Engineer: How does a small helical protein grip a site made largely of loops, where charged arginines lie among prolines and aromatic rings? The target is a dinitrogenase iron-molybdenum cofactor biosynthesis domain-containing protein from a Candidatus Bathyarchaeota archaeon.

Target sequence: MRNMENSFSASGYGRGSGYGRRRGGMPPGAPPMPYPPQPMQPPKIPTGTFKVAIACEGNGGLDDVVSPRFGRCPAFTIVTIENRAVKNVEVMPNQAVYAARGAGIAAVQALASRGVNIIAAGRFGPWASSASAQFGIQLLIVPPGMRVRDAINAHILARR

Starting minibinder, 84 residues: NLDELRARFRSLFDEAVSDIEELRREVRDFVADVRRFFGSGDGVTEAQARRLRREYGYILDTIEDIDYLVLMMIIVDQQIRQAQ

Predicted starting complex, target first:
Amino acid sequence: MRNMENSFSASGYGRGSGYGRRRGGMPPGAPPMPYPPQPMQPPKIPTGTFKVAIACEGNGGLDDVVSPRFGRCPAFTIVTIENRAVKNVEVMPNQAVYAARGAGIAAVQALASRGVNIIAAGRFGPWASSASAQFGIQLLIVPPGMRVRDAINAHILARR
Amino acid sequence: NLDELRARFRSLFDEAVSDIEELRREVRDFVADVRRFFGSGDGVTEAQARRLRREYGYILDTIEDIDYLVLMMIIVDQQIRQAQ
């Protein structure tokens, strides 16, 4: 990657910013974004009623398996938890699966519009992580291939 | 402080290297599927076409992730230089 040289003026705002063709991003020298790319922390499980979306490899449901990738999984299983029990299960097809760009951001936005509080998948990219932080959505990394039901029981409902 | 900035740079760098390695796997898998699906001589099924497009999407996502990490590395590098 050629960007490690100081051959471009990334620091000067309004005066020939080099690599600073920020494609909707922040200018150089601006305050850090509130969602830097960092290792994700385990979620704090909310009290009361909340929703968990699980990225699925198939058409969704509790017997589907967790997808290794978040943004282009075919479907999400959205589970409403109330009083430490599953109250409702719904499936949302992922409209971002074939997006040319920005699939992770679009998927986060769609889940945010459904009131999701926690998203579970095998892996999240930094754009998805940044978008989820902006919506106050927590991320949970779950081994791919685990059944959705087992992931909920082990990582959401278990109290050890 | 300067130590925190350097640690952040190393973390971004390690993550970028990890994503580059993932990109290599994704391209390898895509090429393998292209060869397998088109090697039959009977054309590509709708299911195979959807899988190829999804696999191509994974490549696009990983490139976008690397672009983000490189941008953050540039920003952090400038902060380090200003703190020295």
């Amino acid at each position: 990657m050629r960007n490690m040289e100081n051959s471009f003026s990334a620091s000067g705002y309004g005066r020939g910013s080099g690599y600073g063709r920020r494609r909707g991003g922040m200018p150089p020298g601006a305050p850090p974004m509130p969602y830097p790319p960092q290792p994700m922390q385990p979620p704090k499980i909310p009290t009361g009623t909340f929703k968990v979306a699980i990225a699925c490899e198939g058409n969704g449901g509790l017997d589907d398996v967790v997808s290794p990738r978040f943004g282009r999984c075919p479907a999400f299983t959205i589970v409403t938890i109330e009083n430490r029990a599953v109250k409702n299960v719904e499936v949302m097809p992922n409209q971002a699966v074939y997006a040319a760009r920005g699939a992770g951001i679009a998927a986060v936005q769609a889940l945010a519009s459904r009131g999701v509080n926690i998203i579970a998948a095998g892996r999240f990219g930094p754009w998805a992580s940044s978008a989820s932080a902006q919506f106050g959505i927590q991320l949970l990394i779950v081994p791919p291939g685990m059944r959705v039901r087992d992931a909920i029981n082990a990582h959401i409902l278990a109290r050890r | 402080n300067l130590d925190e900035l350097r640690a952040r740079f190393r973390s971004l760098f390690d993550e970028a290297v990890s994503d580059i390695e993932e990109l290599r796997r994704e391209v390898r898998d895509f090429v393998a599927d292209v060869r397998r699906f088109f090697g039959s001589g009977d054309g590509v099924t709708e299911a195979q076409a959807r899988r190829l497009r999804r696999e191509y999407g994974y490549i696009l996502d990983t490139i976008e992730d690397i672009d983000y990490l490189v941008l953050m590395m540039i920003i952090v590098d400038q902060q380090i230089r200003q703190a020295q």

Analyst: It has to cover nonpolar surface while finding partners for any charges it shields from water. Every structure and effect on binding here is a model's prediction, presumably reasonable but not measured. The starting binder has no reliable placement on the target, and it is our first reference, meaning the best design so far.

Engineer: What does R50N+E64D do?

Analyst: Computed binding goes up, making this the reference. The binder now has a defined pose, with both helix 2 mutations at the interface. N50 rests against target Y98. D64 touches target P27, forms a salt bridge with R101 and has a backbone hydrogen bond with W127. Shedding a positive charge may suit this arginine-rich site, but neither mutation can be credited alone.

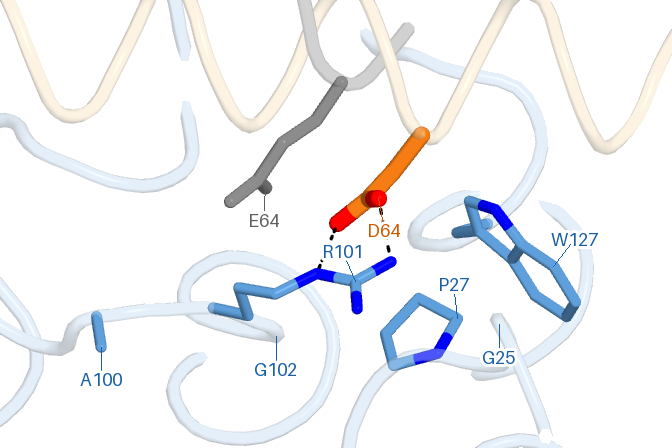
E64D, with the old side chain gray, the new one orange, and target residues including P27, R101 and W127 blue. Throughout, dashed lines are the polar contacts of just the one model drawn; the description keeps to bonds found in a majority of the models.

Engineer: And L60F+T62N+D64N+D65S, all in helix 2?

Analyst: That ranks far lower, so the reference stays. No credible pose remains. In the reference, L60 grazes target A100, T62 hydrogen-bonds to target R69, D64 pairs with target R101 and D65 lies against target P126. Removing two acids plausibly hurts, though the four effects are entangled.

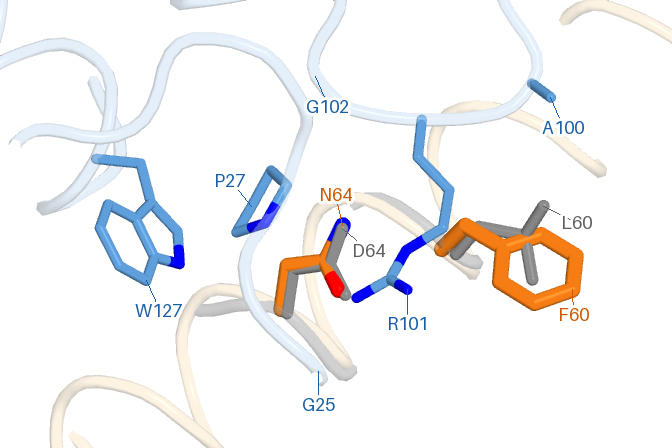
D64N and L60F laid onto the earlier pose, near target P27, A100, R101 and W127.

Engineer: What about R8I+L60F?

Analyst: It scores about level with the reference and is not kept. In helix 1, R8 sits against target P36, which I8 only brushes. F60 loses leucine's marginal contact with target A100. Elsewhere, binder D65 gains target G125 and binder M72 gains target M33, perhaps offsetting those losses.

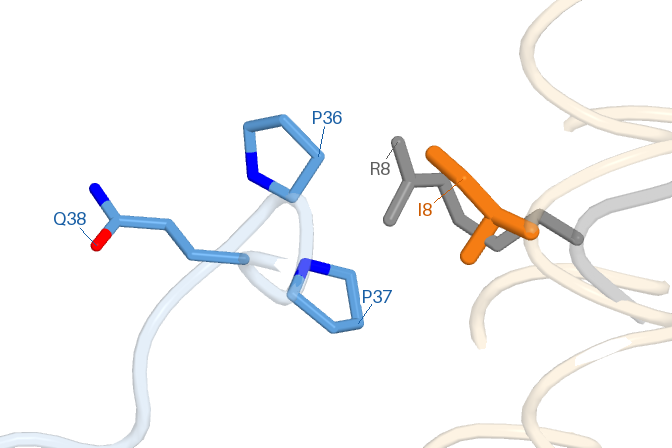
R8I beside target P36, P37 and Q38.

Engineer: How does Y58G+D65W fare?

Analyst: Computed binding goes down sharply, and the binder can no longer be placed reliably. Y58, in helix 2, lies against target R69 and R72 and hydrogen-bonds to the backbone of R72 and C73. Glycine removes that side chain and tends to loosen helices, while tryptophan may be too bulky where D65 meets target P126. Either could be responsible.

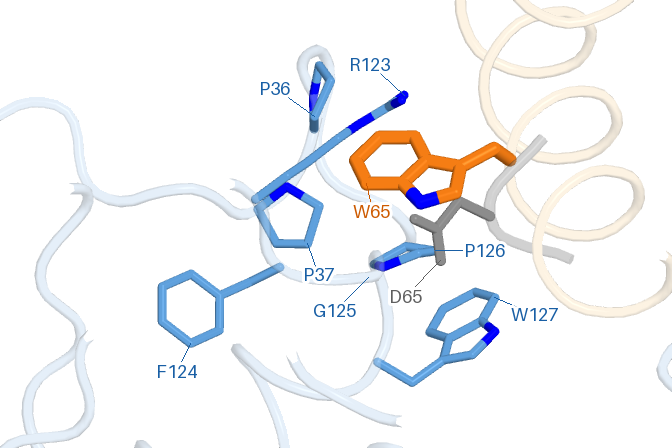
D65W with target residues including R123, P126 and W127.

Engineer: What happens with R8L+R36E+I59V+L69Y?

Analyst: It scores above the reference and replaces it. L8 gives up target P36, and neither position 36 in helix 1 nor 59 in helix 2 has a lasting target contact, before or after. Y69, in helix 2, meets target P126 as leucine does. The pose shifts, bringing binder L60 against target A100 and breaking the bond from binder T62 to target R69. Reduced positive charge may help, but no mutation is isolated.

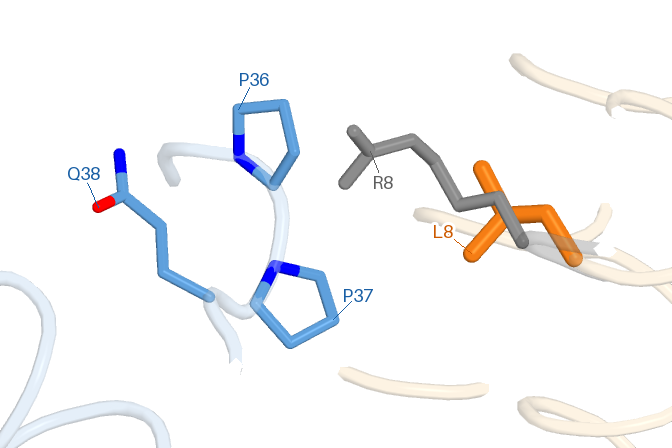
R8L near target P36, P37 and Q38.

Engineer: And R35E alone?

Analyst: This design ranks higher and becomes the reference. Neither side chain at this helix 1 position holds on to the target. As the pose adjusts, binder R54 settles against target R72, while binder L60 eases away from target A100 and R101. Direct contacts don't explain the gain; a more negative binder may simply suit a positive site.

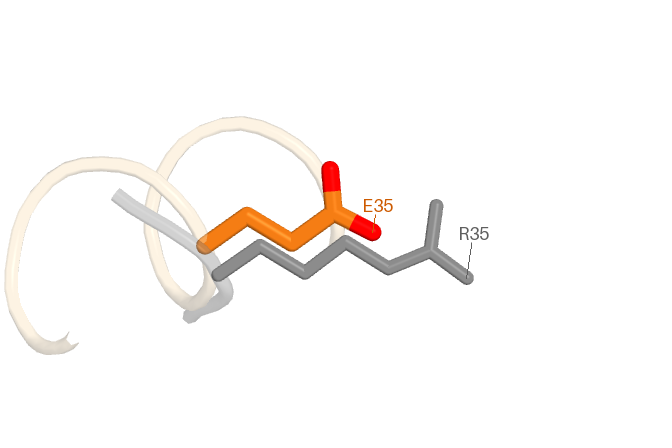
R35E, with the old binder laid onto the new pose and no target residue close enough to draw.

Engineer: What does D64K+Q79L give?

Analyst: A design that scores far below the reference. K64 touches target W127, but puts a positive charge beside target R101 in place of the salt bridge. Position 79, in helix 2, makes no persistent contact either way. In the shifted pose, binder M72 reaches target Y35, but binder E22 loses its salt bridge to target R123. Repulsion at 64 is the likeliest cause.

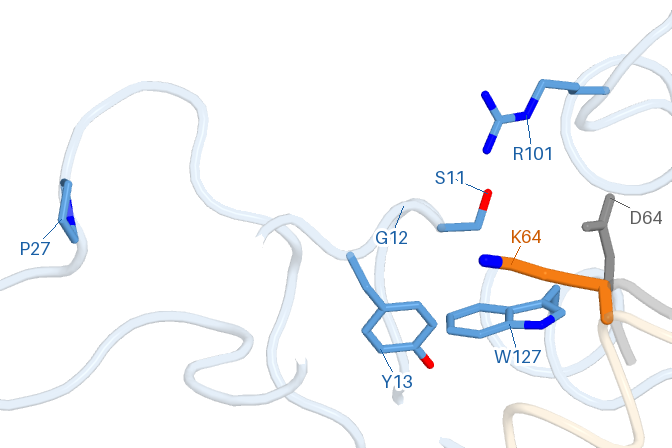
D64K with target residues including P27, R101 and W127.

Engineer: What about D64N by itself?

Analyst: Computed binding goes down steeply, so D64 stays. Asparagine is nearly the same size, keeps the backbone hydrogen bond with target W127 and hydrogen-bonds to R101, but the salt bridge and the P27 contact disappear. The pose moves, and new packing of binder Y69 on target P37 and binder M72 on target P34 apparently cannot compensate. This suggests the negative charge itself matters.

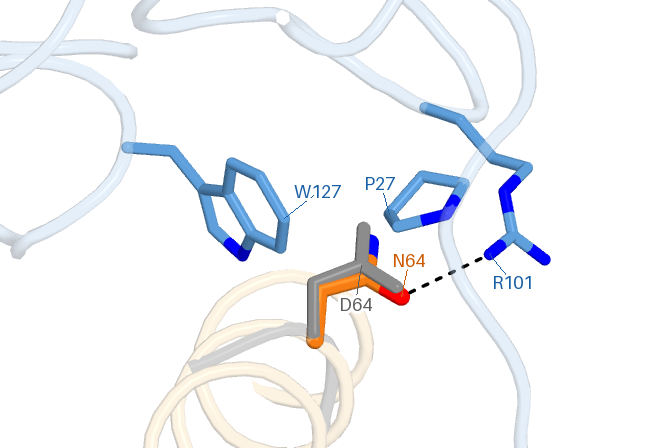
D64N near target P27, R101 and W127, with the old binder laid onto the new pose.

Engineer: How about L8V+G57W+L60Y+Y68M?

Analyst: It ranks far below the reference, with no dependable pose. L8 and L60 have little contact to lose. In helix 2, however, G57 comes close enough for a backbone hydrogen bond with target R72, and Y68 lies against target P126 and W127. Tryptophan could obstruct that close approach, and methionine lacks tyrosine's flat ring, but the blame cannot be divided.

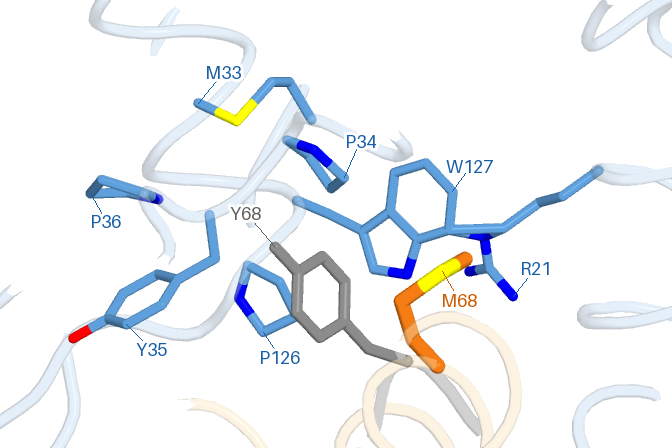
Y68M among target residues including P34, Y35, P126 and W127.

Engineer: And Y69H?

Analyst: That scores below the reference. Tyrosine rests on target P126, whereas histidine hardly reaches it, and the binder adopts a different pose. The smaller, more polar ring probably covers proline less well.

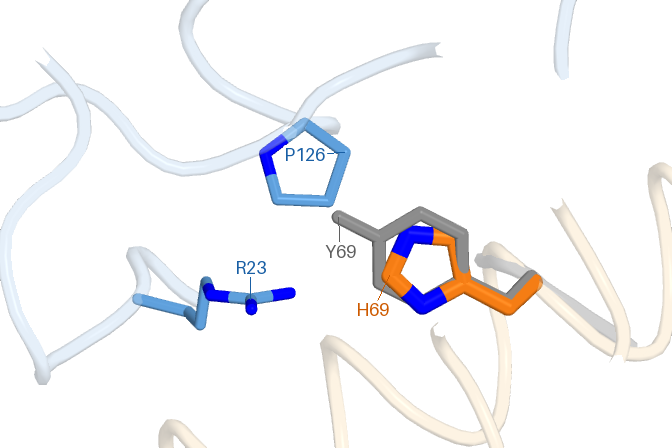
Y69H near target R23 and P126, with the old binder laid onto the new pose.

Engineer: What comes of N50S?

Analyst: Computed binding goes down. Serine loses asparagine's contact with target Y98, presumably because it is shorter. The pose shifts too: binder L60 gains target A100, but binder R54 loses both its packing against target R72 and its hydrogen bond to that residue's backbone.

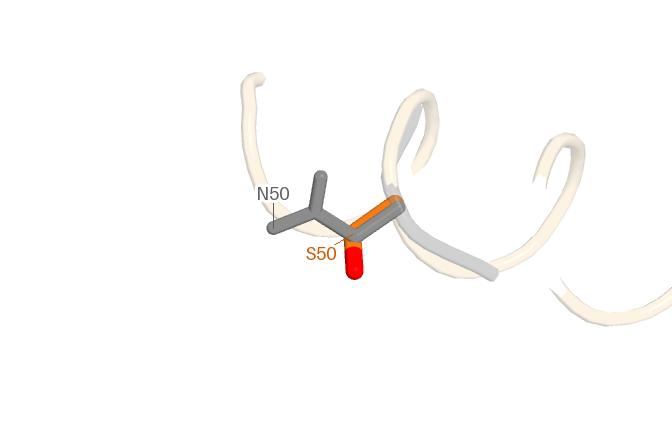
N50S, with the old binder laid onto the new pose and no target residue near enough to show.

Engineer: Where does R54Y land?

Analyst: Far below the reference. R54, in helix 2, forms a salt bridge with target E57, hydrogen-bonds to the backbone of target R72 and lies against R72, P74 and V97. Tyrosine retains only V97. The binder moves, its L60 gaining target A100 and its E22 losing target R123. A well-placed arginine thus seems valuable even against a positive site.

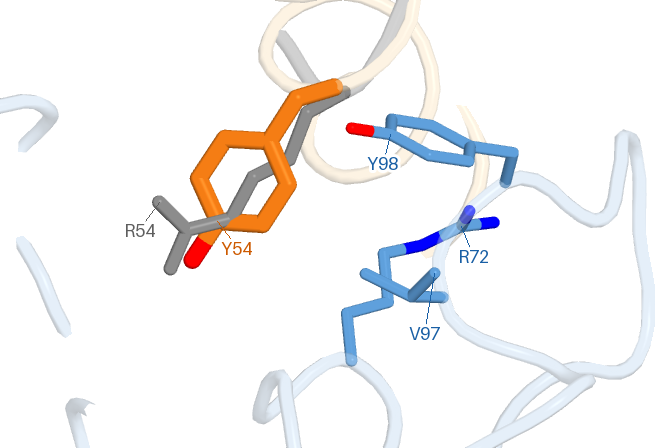
R54Y near target R72, V97 and Y98, with the old binder laid onto the new pose.

Engineer: What about E26D?

Analyst: Computed binding goes up, and this becomes the reference. Both acids form a salt bridge from helix 1 to target R69, and elsewhere binder M72 gains target P34. The shorter aspartate may hold the same pairing with less flexibility to give up, though the contacts don't establish that.

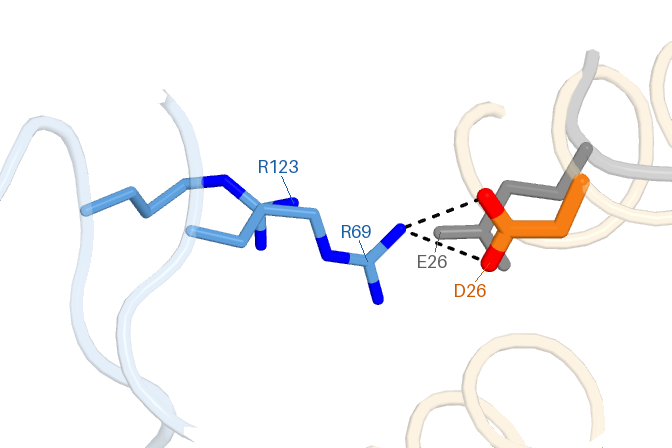
E26D beside target R69 and R123.

Engineer: And V34A+Y69L?

Analyst: The pair ranks lower. Position 34, in helix 1, has no sustained target contact with either side chain. L69 loses tyrosine's hold on target P126 and only skims P37. That fits a preference for tyrosine, although alanine at 34 might also disturb the binder's own packing.

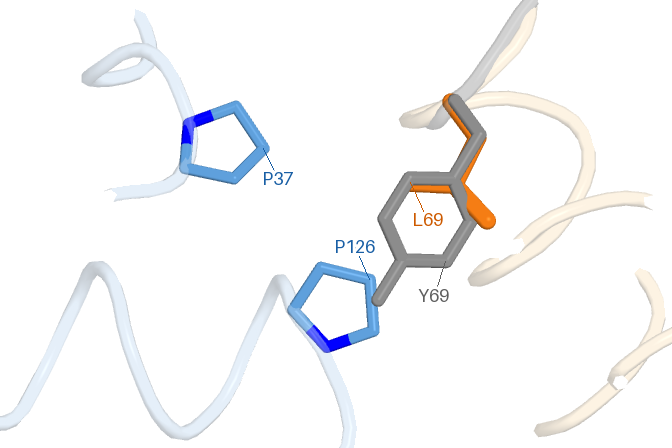
Y69L near target P37 and P126, with the old binder laid onto the new pose.

Engineer: How does Y56H do?

Analyst: It scores below the reference. Neither residue at this helix 2 position consistently touches the target, so contacts don't explain the drop. The pose shifts, possibly because tyrosine helps support the binder's shape.

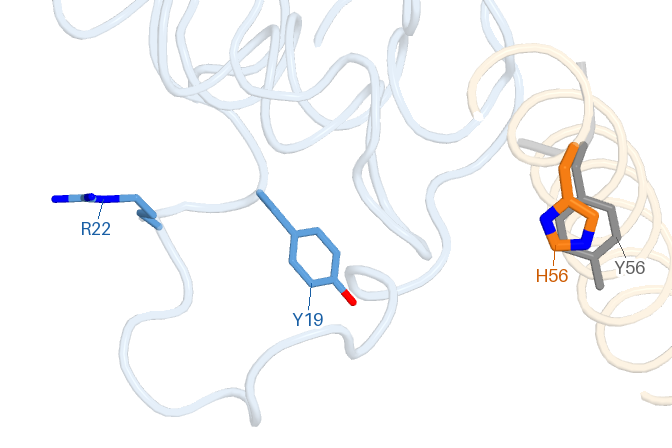
Y56H with target Y19 and R22.

Engineer: Which design is best overall?

Analyst: The one carrying R8L+E26D+R35E+R36E+R50N+I59V+E64D+L69Y. It ranks far higher than the start, and its interface is predicted with confidence.

Final sequence: NLDELRALFRSLFDEAVSDIEELRRDVRDFVADVEEFFGSGDGVTEAQANRLRREYGYVLDTIDDIDYYVLMMIIVDQQIRQAQ

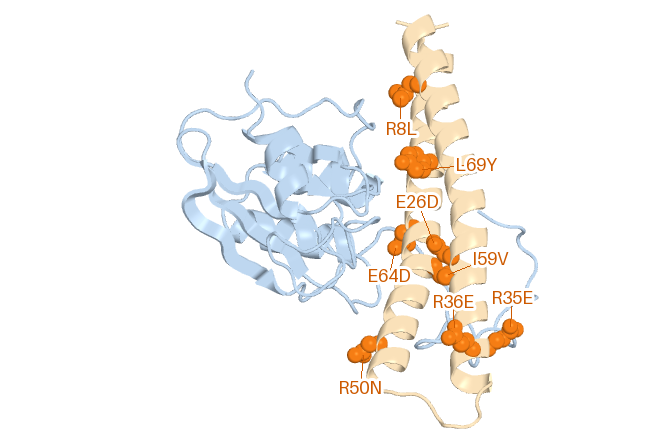
The whole final complex, with the target pale blue, the binder pale orange and side chains that differ from the start as orange spheres.

Engineer: So what does this target want from a binder?

Analyst: The predictions favor acids facing its arginines: binder E22 with target R69 and R123, D26 with target R69, D61 with target R72, and D64 with target R101. The evidence for charge is clearest at 64.

Helix 2 carries most of the packing. At one end, the predictions favor N50 against target Y98 and the long R54 reaching the backbone of target R72. In the middle, tiny G57 and aromatic Y58 meet that same arginine. Farther along, Y68, Y69 and M72 cover target prolines. The cases for G57, Y58 and Y68 rest on contacts and combined mutations, and those for E22, D61 and M72 on contacts alone.

Away from direct contact, the predictions prefer glutamate to arginine at binder position 35 and tyrosine to histidine at 56. They argue against asparagine or lysine at 64, tyrosine at 54, serine at 50 and histidine at 69, and probably against bulk at 57 or 65.